# Mutating a minibinder against the PGDYG protein

A phenylalanine sits on a strand of the PGDYG protein, immediately before a run of aspartates, so that an aromatic ring and a cluster of negative charges share one site. A 72-residue minibinder directed at this site was mutated in successive trials, each compared with the best design up to that point, called the parent sequence. All structures and effects on binding were computed, and none was measured.

Target sequence: MNYKVEVKCQAVQFDGNLVNMPNWFLDRFAVAKQNNEWLLFDDDNGESVIQLGDYVVLYPDDGLEIVPADVFATRFTAYA

Starting binder sequence: MRVRFRLRGEEEELDSSSPRHRKFPEISPEELAELYRRLSEFPGVEVALAGRFLVARVEGRIFVFRAPRRRQ

The predicted pose of the binder on its target:
Amino acid sequence: MNYKVEVKCQAVQFDGNLVNMPNWFLDRFAVAKQNNEWLLFDDDNGESVIQLGDYVVLYPDDGLEIVPADVFATRFTAYA
Amino acid sequence: MRVRFRLRGEEEELDSSSPRHRKFPEISPEELAELYRRLSEFPGVEVALAGRFLVARVEGRIFVFRAPRRRQ
């Protein structure tokens, strides 16, 4: 049996410009560029690599995901 | 490179050659802003302040300082 469920989330596209990031992003991540890579650091100094154009997705359970733009376009739908 | 500064009344050091990884204690937003100004005075130290985080880069080594999260 195949199932699907609709999950509403928030997302922002990362462009390296922190003035464009929403408060929920800035509250959760420090951002640095090192060796031509962009890095996100969480509260425990856990680091993740992010690319320009990736989306950062915040789920209702406070889950976070970094999603490439092409994957985001196929899997996520804007709603009003 | 070694960068010395005071944090919460104690002398602290950023050492870009040390393999030691350190998470610094949370400091107030006002202290974070003052630390930004202090670290900006060191040549060879790049600092950025955004949201509740201060990122310092000392000869390629990244150090992160933070203020408490906003209460829910």

In the starting model, binder I62 and V64 lay against that phenylalanine, target F41, while binder F53 covered target R28, F29 and A30. Binder K23, R52, R66 and R69 faced the target's acidic D27, D43 and D44.

## F53Y

After F53Y, the binder showed a loss in predicted affinity relative to the starting design, which remained the parent. On the binder's fifth strand, tyrosine kept the original packing against target R28, F29 and A30 and added hydrogen bonds to target D43 and the R28 backbone. The contacts alone did not explain the loss, although the new bonds may not have repaid the cost of stripping water from the hydroxyl.

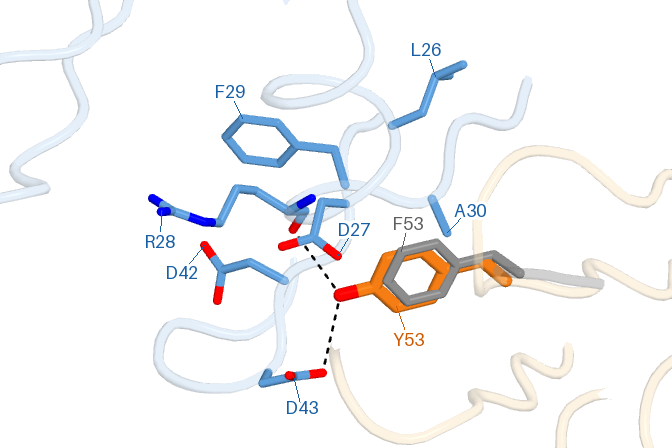
Binder F53Y near target R28, F29, A30 and D43, with the old side chain gray, the new one orange and target residues blue. Dashes in these pictures mark polar contacts in a single prediction; the discussion ignores those that don't recur across predictions.

## E12V+H21F+V64I

E12V+H21F+V64I made essentially no difference to predicted binding and was set aside. On the third strand, binder H21 had only grazed target N45, whereas phenylalanine lay against target L39, F41 and E47. Binder position 64, on the sixth strand, still met target F41, and position 12 made no lasting contact. The added packing may have been offset by losing the salt bridge from binder K23 to target D44 and the hydrogen bond from binder R66 to target N45.

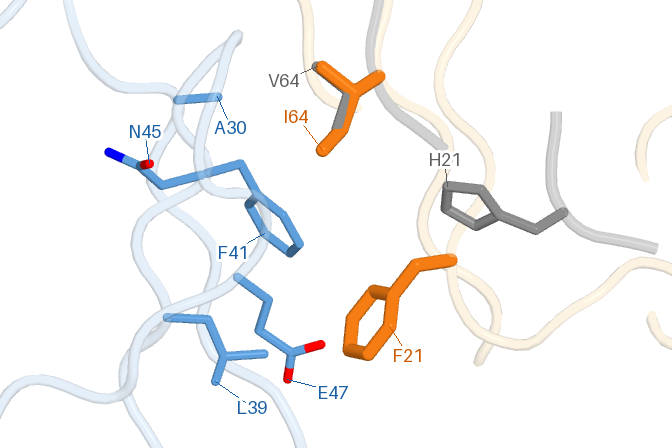
Binder V64I and H21F with target A30, L39, F41, N45 and E47.

## K23H+F53A+R70Y

When K23H+F53A+R70Y was introduced, the modelled complex was far weaker, and the parent was kept. The variant could not be placed reliably on the target. Binder K23 had paired with target D44, F53 had covered target R28 to A30, and loop residue R70 had merely brushed target D27. Losing both a charge and a broad packing surface was a plausible cause, but the effects could not be separated.

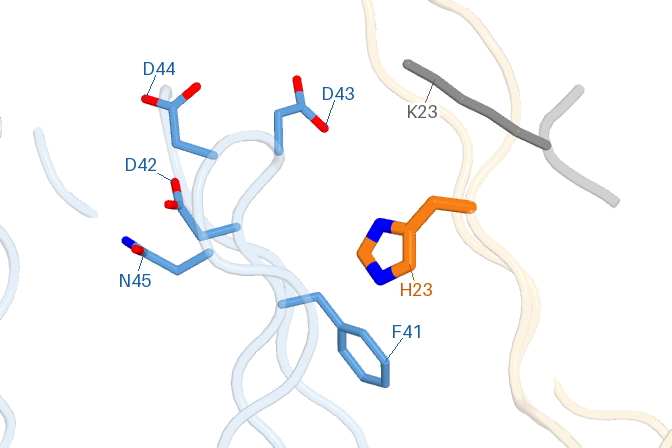
Binder K23H beside the target segment from F41 to N45.

## H21N+K23S+R52M

In this trial, H21N+K23S+R52M rendered the binder far less attracted to the target in the prediction, and it was discarded. No dependable binding arrangement emerged. In the parent, binder loop residue R52 had formed salt bridges with target D27 and D43, which uncharged methionine cannot do. Serine likewise removed the charge facing target D44, so reduced electrostatic attraction was a reasonable explanation, though H21N may also have contributed.

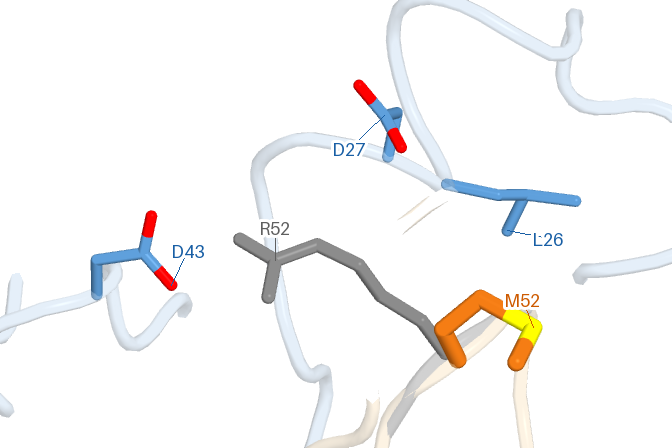
Binder R52M, laid onto the earlier design's pose, near target L26, D27 and D43.

## E12V+R57M+V64I

After E12V+R57M+V64I, the binder showed a gain in predicted affinity and became the parent sequence. On the fifth strand, binder R57 had hydrogen-bonded to the backbone of target K33; methionine instead rested against target Q34, as binder I62 now did too. Binder I64 reached target A30 as well as F41, while V12 stayed out of steady contact.

Because E12V and V64I had brought no gain alongside H21F, the comparison pointed toward R57M, although it was never tested alone. A flexible, nonpolar side chain may have suited this edge of the interface better than an arginine close to a target lysine.

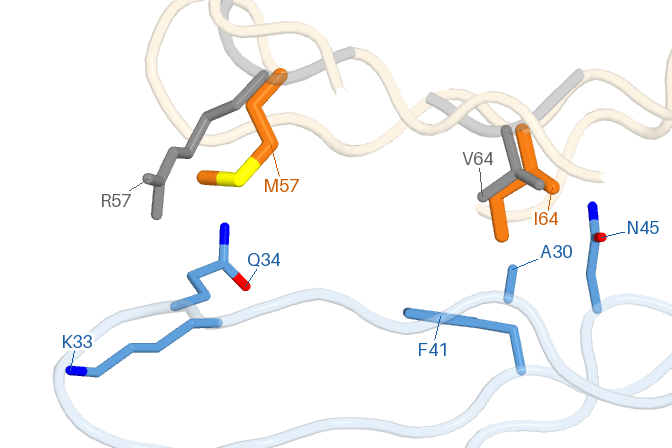
Binder V64I and R57M with target A30, K33, Q34 and F41.

## V55I+M57S+I64V

V55I+M57S+I64V impaired predicted binding and was not carried forward. Isoleucine at binder position 55, on the fifth strand, turned glancing contacts into packing against target A30, A32 and F41. However, binder S57 and I62 no longer held target Q34, V64 fell short of target A30, and A50 left target L18. The added bulk at one position apparently failed to compensate for the packing lost elsewhere.

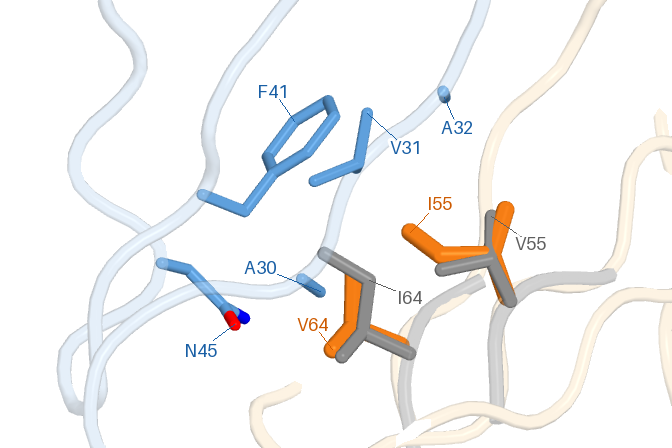
Binder V55I and I64V with target A30, V31, A32 and F41.

## R20A+I62E+R66Q

When R20A+I62E+R66Q was introduced, the computed complex was much weaker and its geometry uncertain, so the parent stood. Binder R20 had lacked a steady partner, but on the sixth strand I62 had lain against target Q34 and F41, and R66 had engaged target D43 and N45. Placing a carboxylate beside an aromatic ring and withdrawing positive charge from an acidic site could each have been costly.

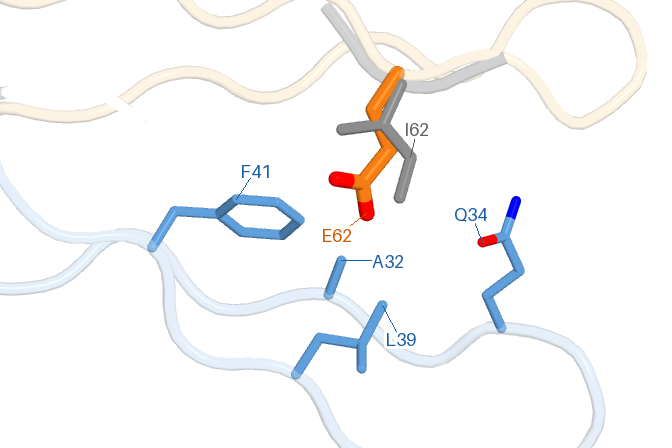
Binder I62E, laid onto the earlier design's pose, near target A32, Q34, L39 and F41.

## R66H

Tested alone, R66H lowered the binder's predicted affinity and was dropped. The arginine had formed a salt bridge with target D43 and hydrogen bonds to that residue's backbone and to target N45, whereas histidine made no persistent contact. Binder R69 switched its salt bridge from target D27 to D43 without rescuing the design. Histidine, shorter and mostly neutral, probably lacked the necessary reach and charge.

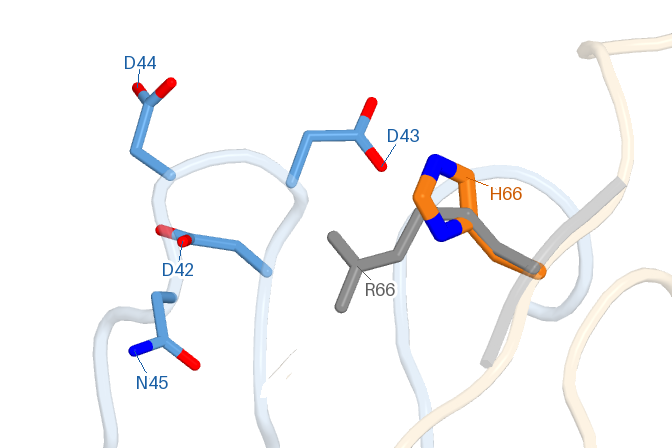
Binder R66H with target D42, D43, D44 and N45.

## E10R+R52N+I64V

After E10R+R52N+I64V, the binder showed a large loss in predicted affinity relative to the parent, which was retained. The variant had no trustworthy placement. Asparagine could not reproduce the salt bridges from binder R52 to target D27 and D43, and valine shortened the side chain that had reached target A30. The new arginine on the second strand, at a position previously out of contact, evidently did not make up for these changes.

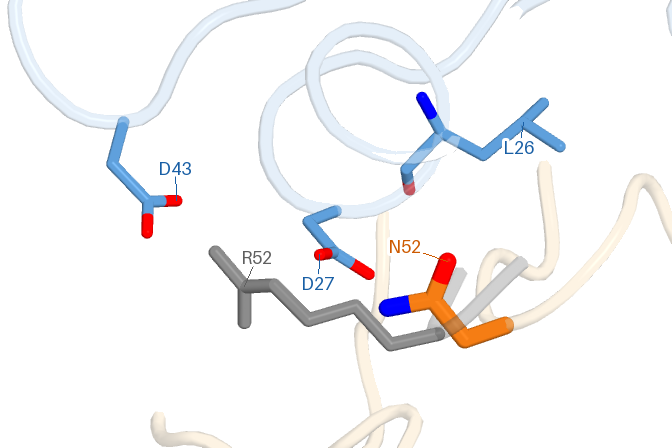
Binder R52N with target L26, D27 and D43.

## H21L+K23Y+E41S

H21L+K23Y+E41S improved predicted binding, and all three mutations entered the parent sequence. Binder L21 settled against target F41, where histidine had made no steady contact. Binder Y23 gave up the lysine's salt bridge to target D44, instead lying along target D42 and N45 and hydrogen-bonding to the D42 backbone. Elsewhere, binder R20 gained a hydrogen bond to target Q34, and V55 met target A30.

The binder's own position 41, in the helix, had no stable contact before or after. Better packing by the third strand was therefore the likeliest explanation, though no mutation was isolated.

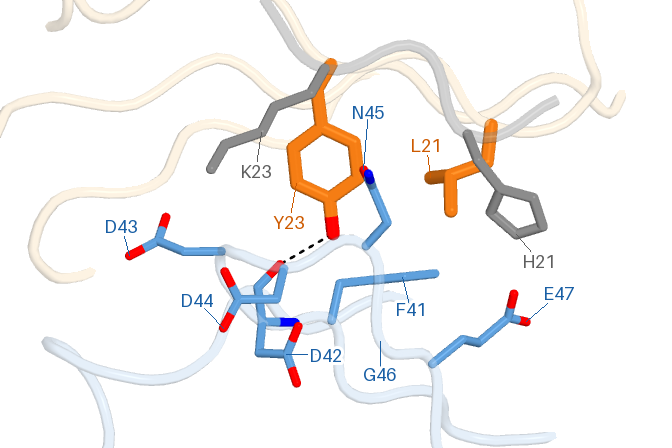
Binder K23Y and H21L along the target segment from F41 to E47.

## R20K+G51N+F53N

When R20K+G51N+F53N was introduced, the predicted complex was far weaker, and the variant was rejected. Binder K20 lost the arginine's links to target Q34 and E47. Binder N51 touched target L26, and N53 hydrogen-bonded to the target backbone at L26 and F29, but the ring's packing on target R28 and F29 disappeared. Binder Y23 also left target D42 and N45. The new polar contacts seemed a poor exchange for these losses.

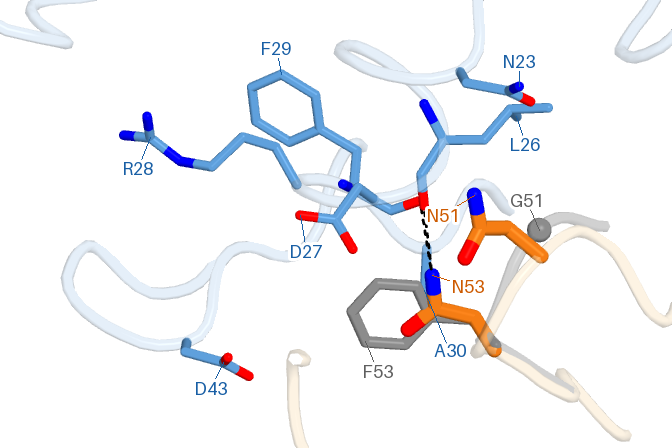
Binder F53N and G51N near the target segment from L26 to A30.

## V3I+Y23V+I62V

In this trial, V3I+Y23V+I62V loosened the binder's modelled hold on the target, leaving the parent unchanged. Binder V23 touched target F41 but abandoned D42 and N45, while binder V62 and L21 both lost contact with F41. Binder position 3 remained outside the interface. The smaller side chains may have let the binder shift, since its R52 also lost the salt bridge to target D27.

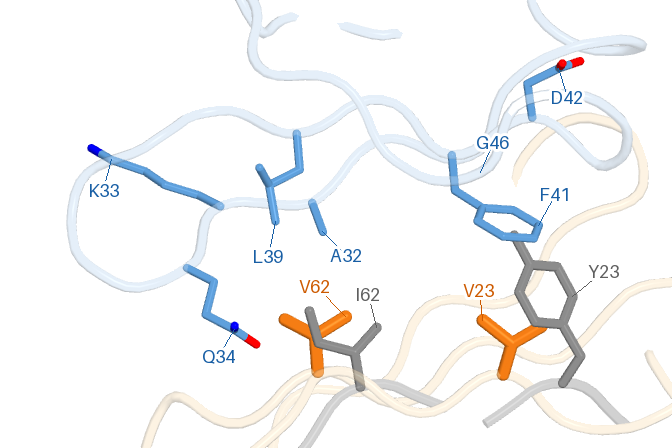
Binder Y23V and I62V with target A32, Q34, F41 and D42.

## L21V

After L21V, the binder showed a gain in predicted affinity and replaced the parent. Valine rested on target F41 as leucine had, and the only other change was that binder I64 lost its contact with target A30. The contacts thus offered no explanation. Valine's general preference for strands may have helped to stabilize this part of the binder.

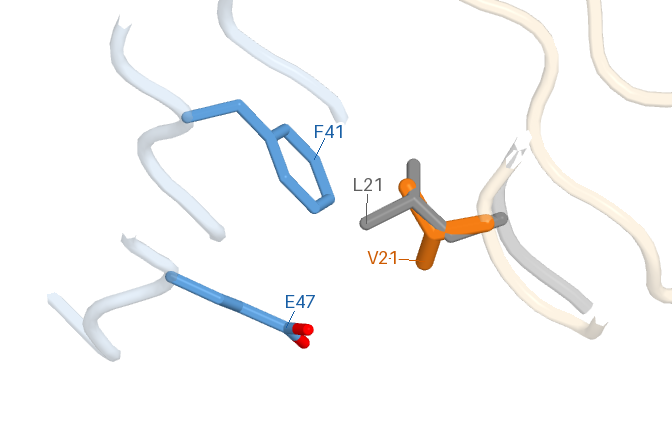
Binder L21V with target F41 and E47.

## I64F

I64F greatly impaired predicted binding and was not kept. The ring reached target A30 in addition to F41, but binder Y23 lost its packing and backbone hydrogen bond at target D42, bonding instead to the backbone of target N45. A bulky residue in the middle of the interface may have disturbed the fit of its neighbours.

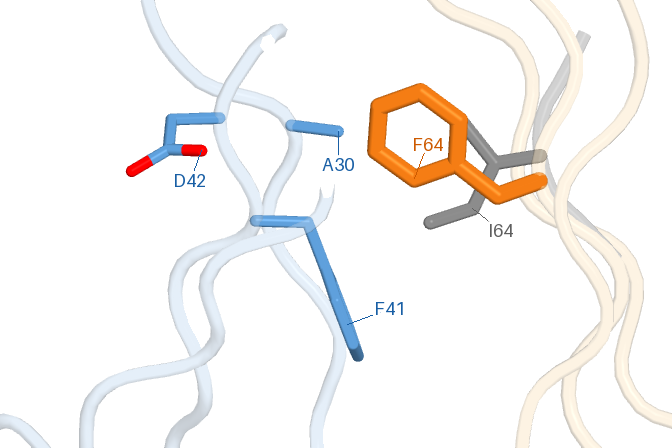
Binder I64F with target A30, F41 and D42.

## R52G

When R52G was introduced, the modelled complex was far weaker, so arginine stayed. Glycine only skimmed target L26, forfeiting the salt bridges to target D27 and D43 and the hydrogen bond to the D27 backbone. Binder Y23 also came away from target D42 and N45. This single mutation supported what the combinations containing R52M and R52N had suggested, that the arginine anchored the wider interface, although glycine's flexibility may have added to the loss.

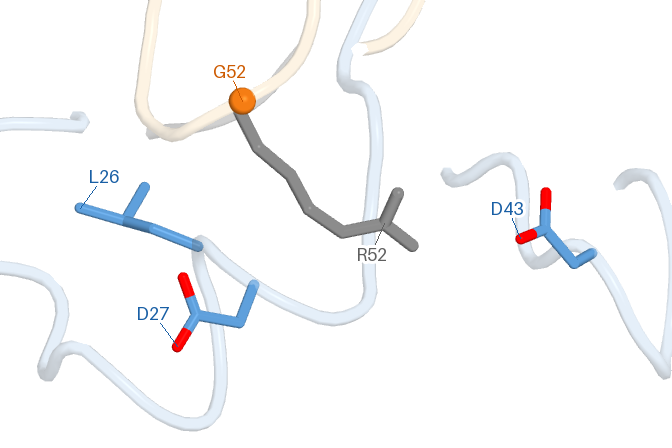
Binder R52G with target L26, D27 and D43.

## V21A+Y23A+V55P

Here, V21A+Y23A+V55P left the binder with much lower predicted affinity, and the parent was preserved. Binder A21 still touched target F41, but A23 made none of the tyrosine's contacts, and P55 lost target A30 and scarcely reached V31. Proline lacks a backbone amide hydrogen and may have distorted the fifth strand, consistent with binder M57 leaving target K33. Its effect could not be separated from those of the alanines.

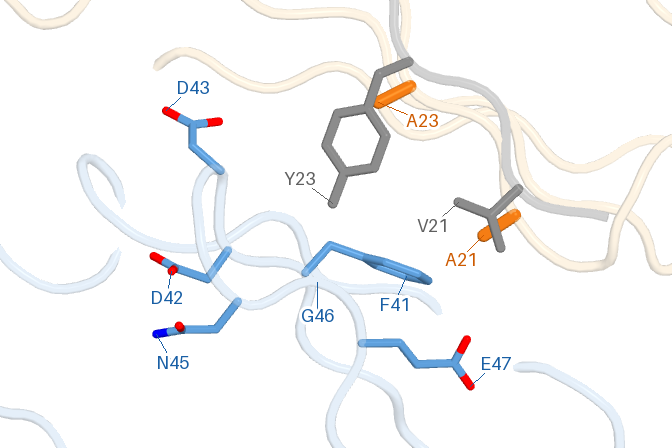
Binder Y23A and V21A with target F41, D42, N45 and E47.

## I64M

After I64M, the binder showed a large loss in predicted affinity, and isoleucine was retained. Like phenylalanine, methionine contacted both target A30 and F41 while binder Y23 lost its packing on target D42. That modest change did not fully account for the size of the loss, but the two results together suggested that this strand position preferred a compact, β-branched side chain.

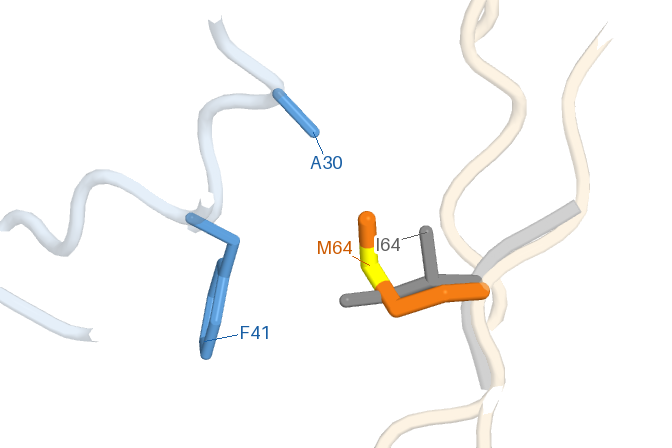
Binder I64M with target A30 and F41.

## The final design and the target's preferences

The best design was the one produced by L21V. It differed from the start by E12V+H21V+K23Y+E41S+R57M+V64I and was predicted to bind far better, with a confidently modelled interface.

Final binder sequence: MRVRFRLRGEEVELDSSSPRVRYFPEISPEELAELYRRLSSFPGVEVALAGRFLVAMVEGRIFIFRAPRRRQ

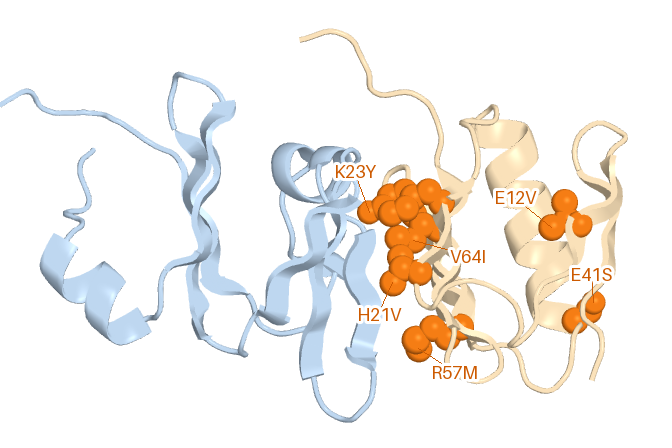
The whole final complex, with the target pale blue, the binder pale orange and side chains that differ from the start as orange spheres.

The predictions favored compact, β-branched hydrophobic residues around target F41, supplied by binder V21, I62 and I64. Around this core they favored tyrosine at binder position 23 against target D42 and N45, phenylalanine at 53 over target R28 to A30, and methionine at 57 beside target K33 and Q34. The evidence for positions 23, 57 and 62 came only from combined mutations. Single mutations supported arginine at binder position 52, bridging target D27 and D43, and at 66, facing target D43.

The predictions disfavored removing either arginine, adding a hydroxyl to binder F53, or placing phenylalanine or methionine at position 64. Combinations that removed the ring at binder position 23 or 53, or introduced glutamate at 62 or proline at 55, also fared poorly. Extra contacts were no guarantee of improvement: the models preferred a closely fitted nonpolar core, flanked by aromatic rings and by arginines long enough to reach the target's aspartates.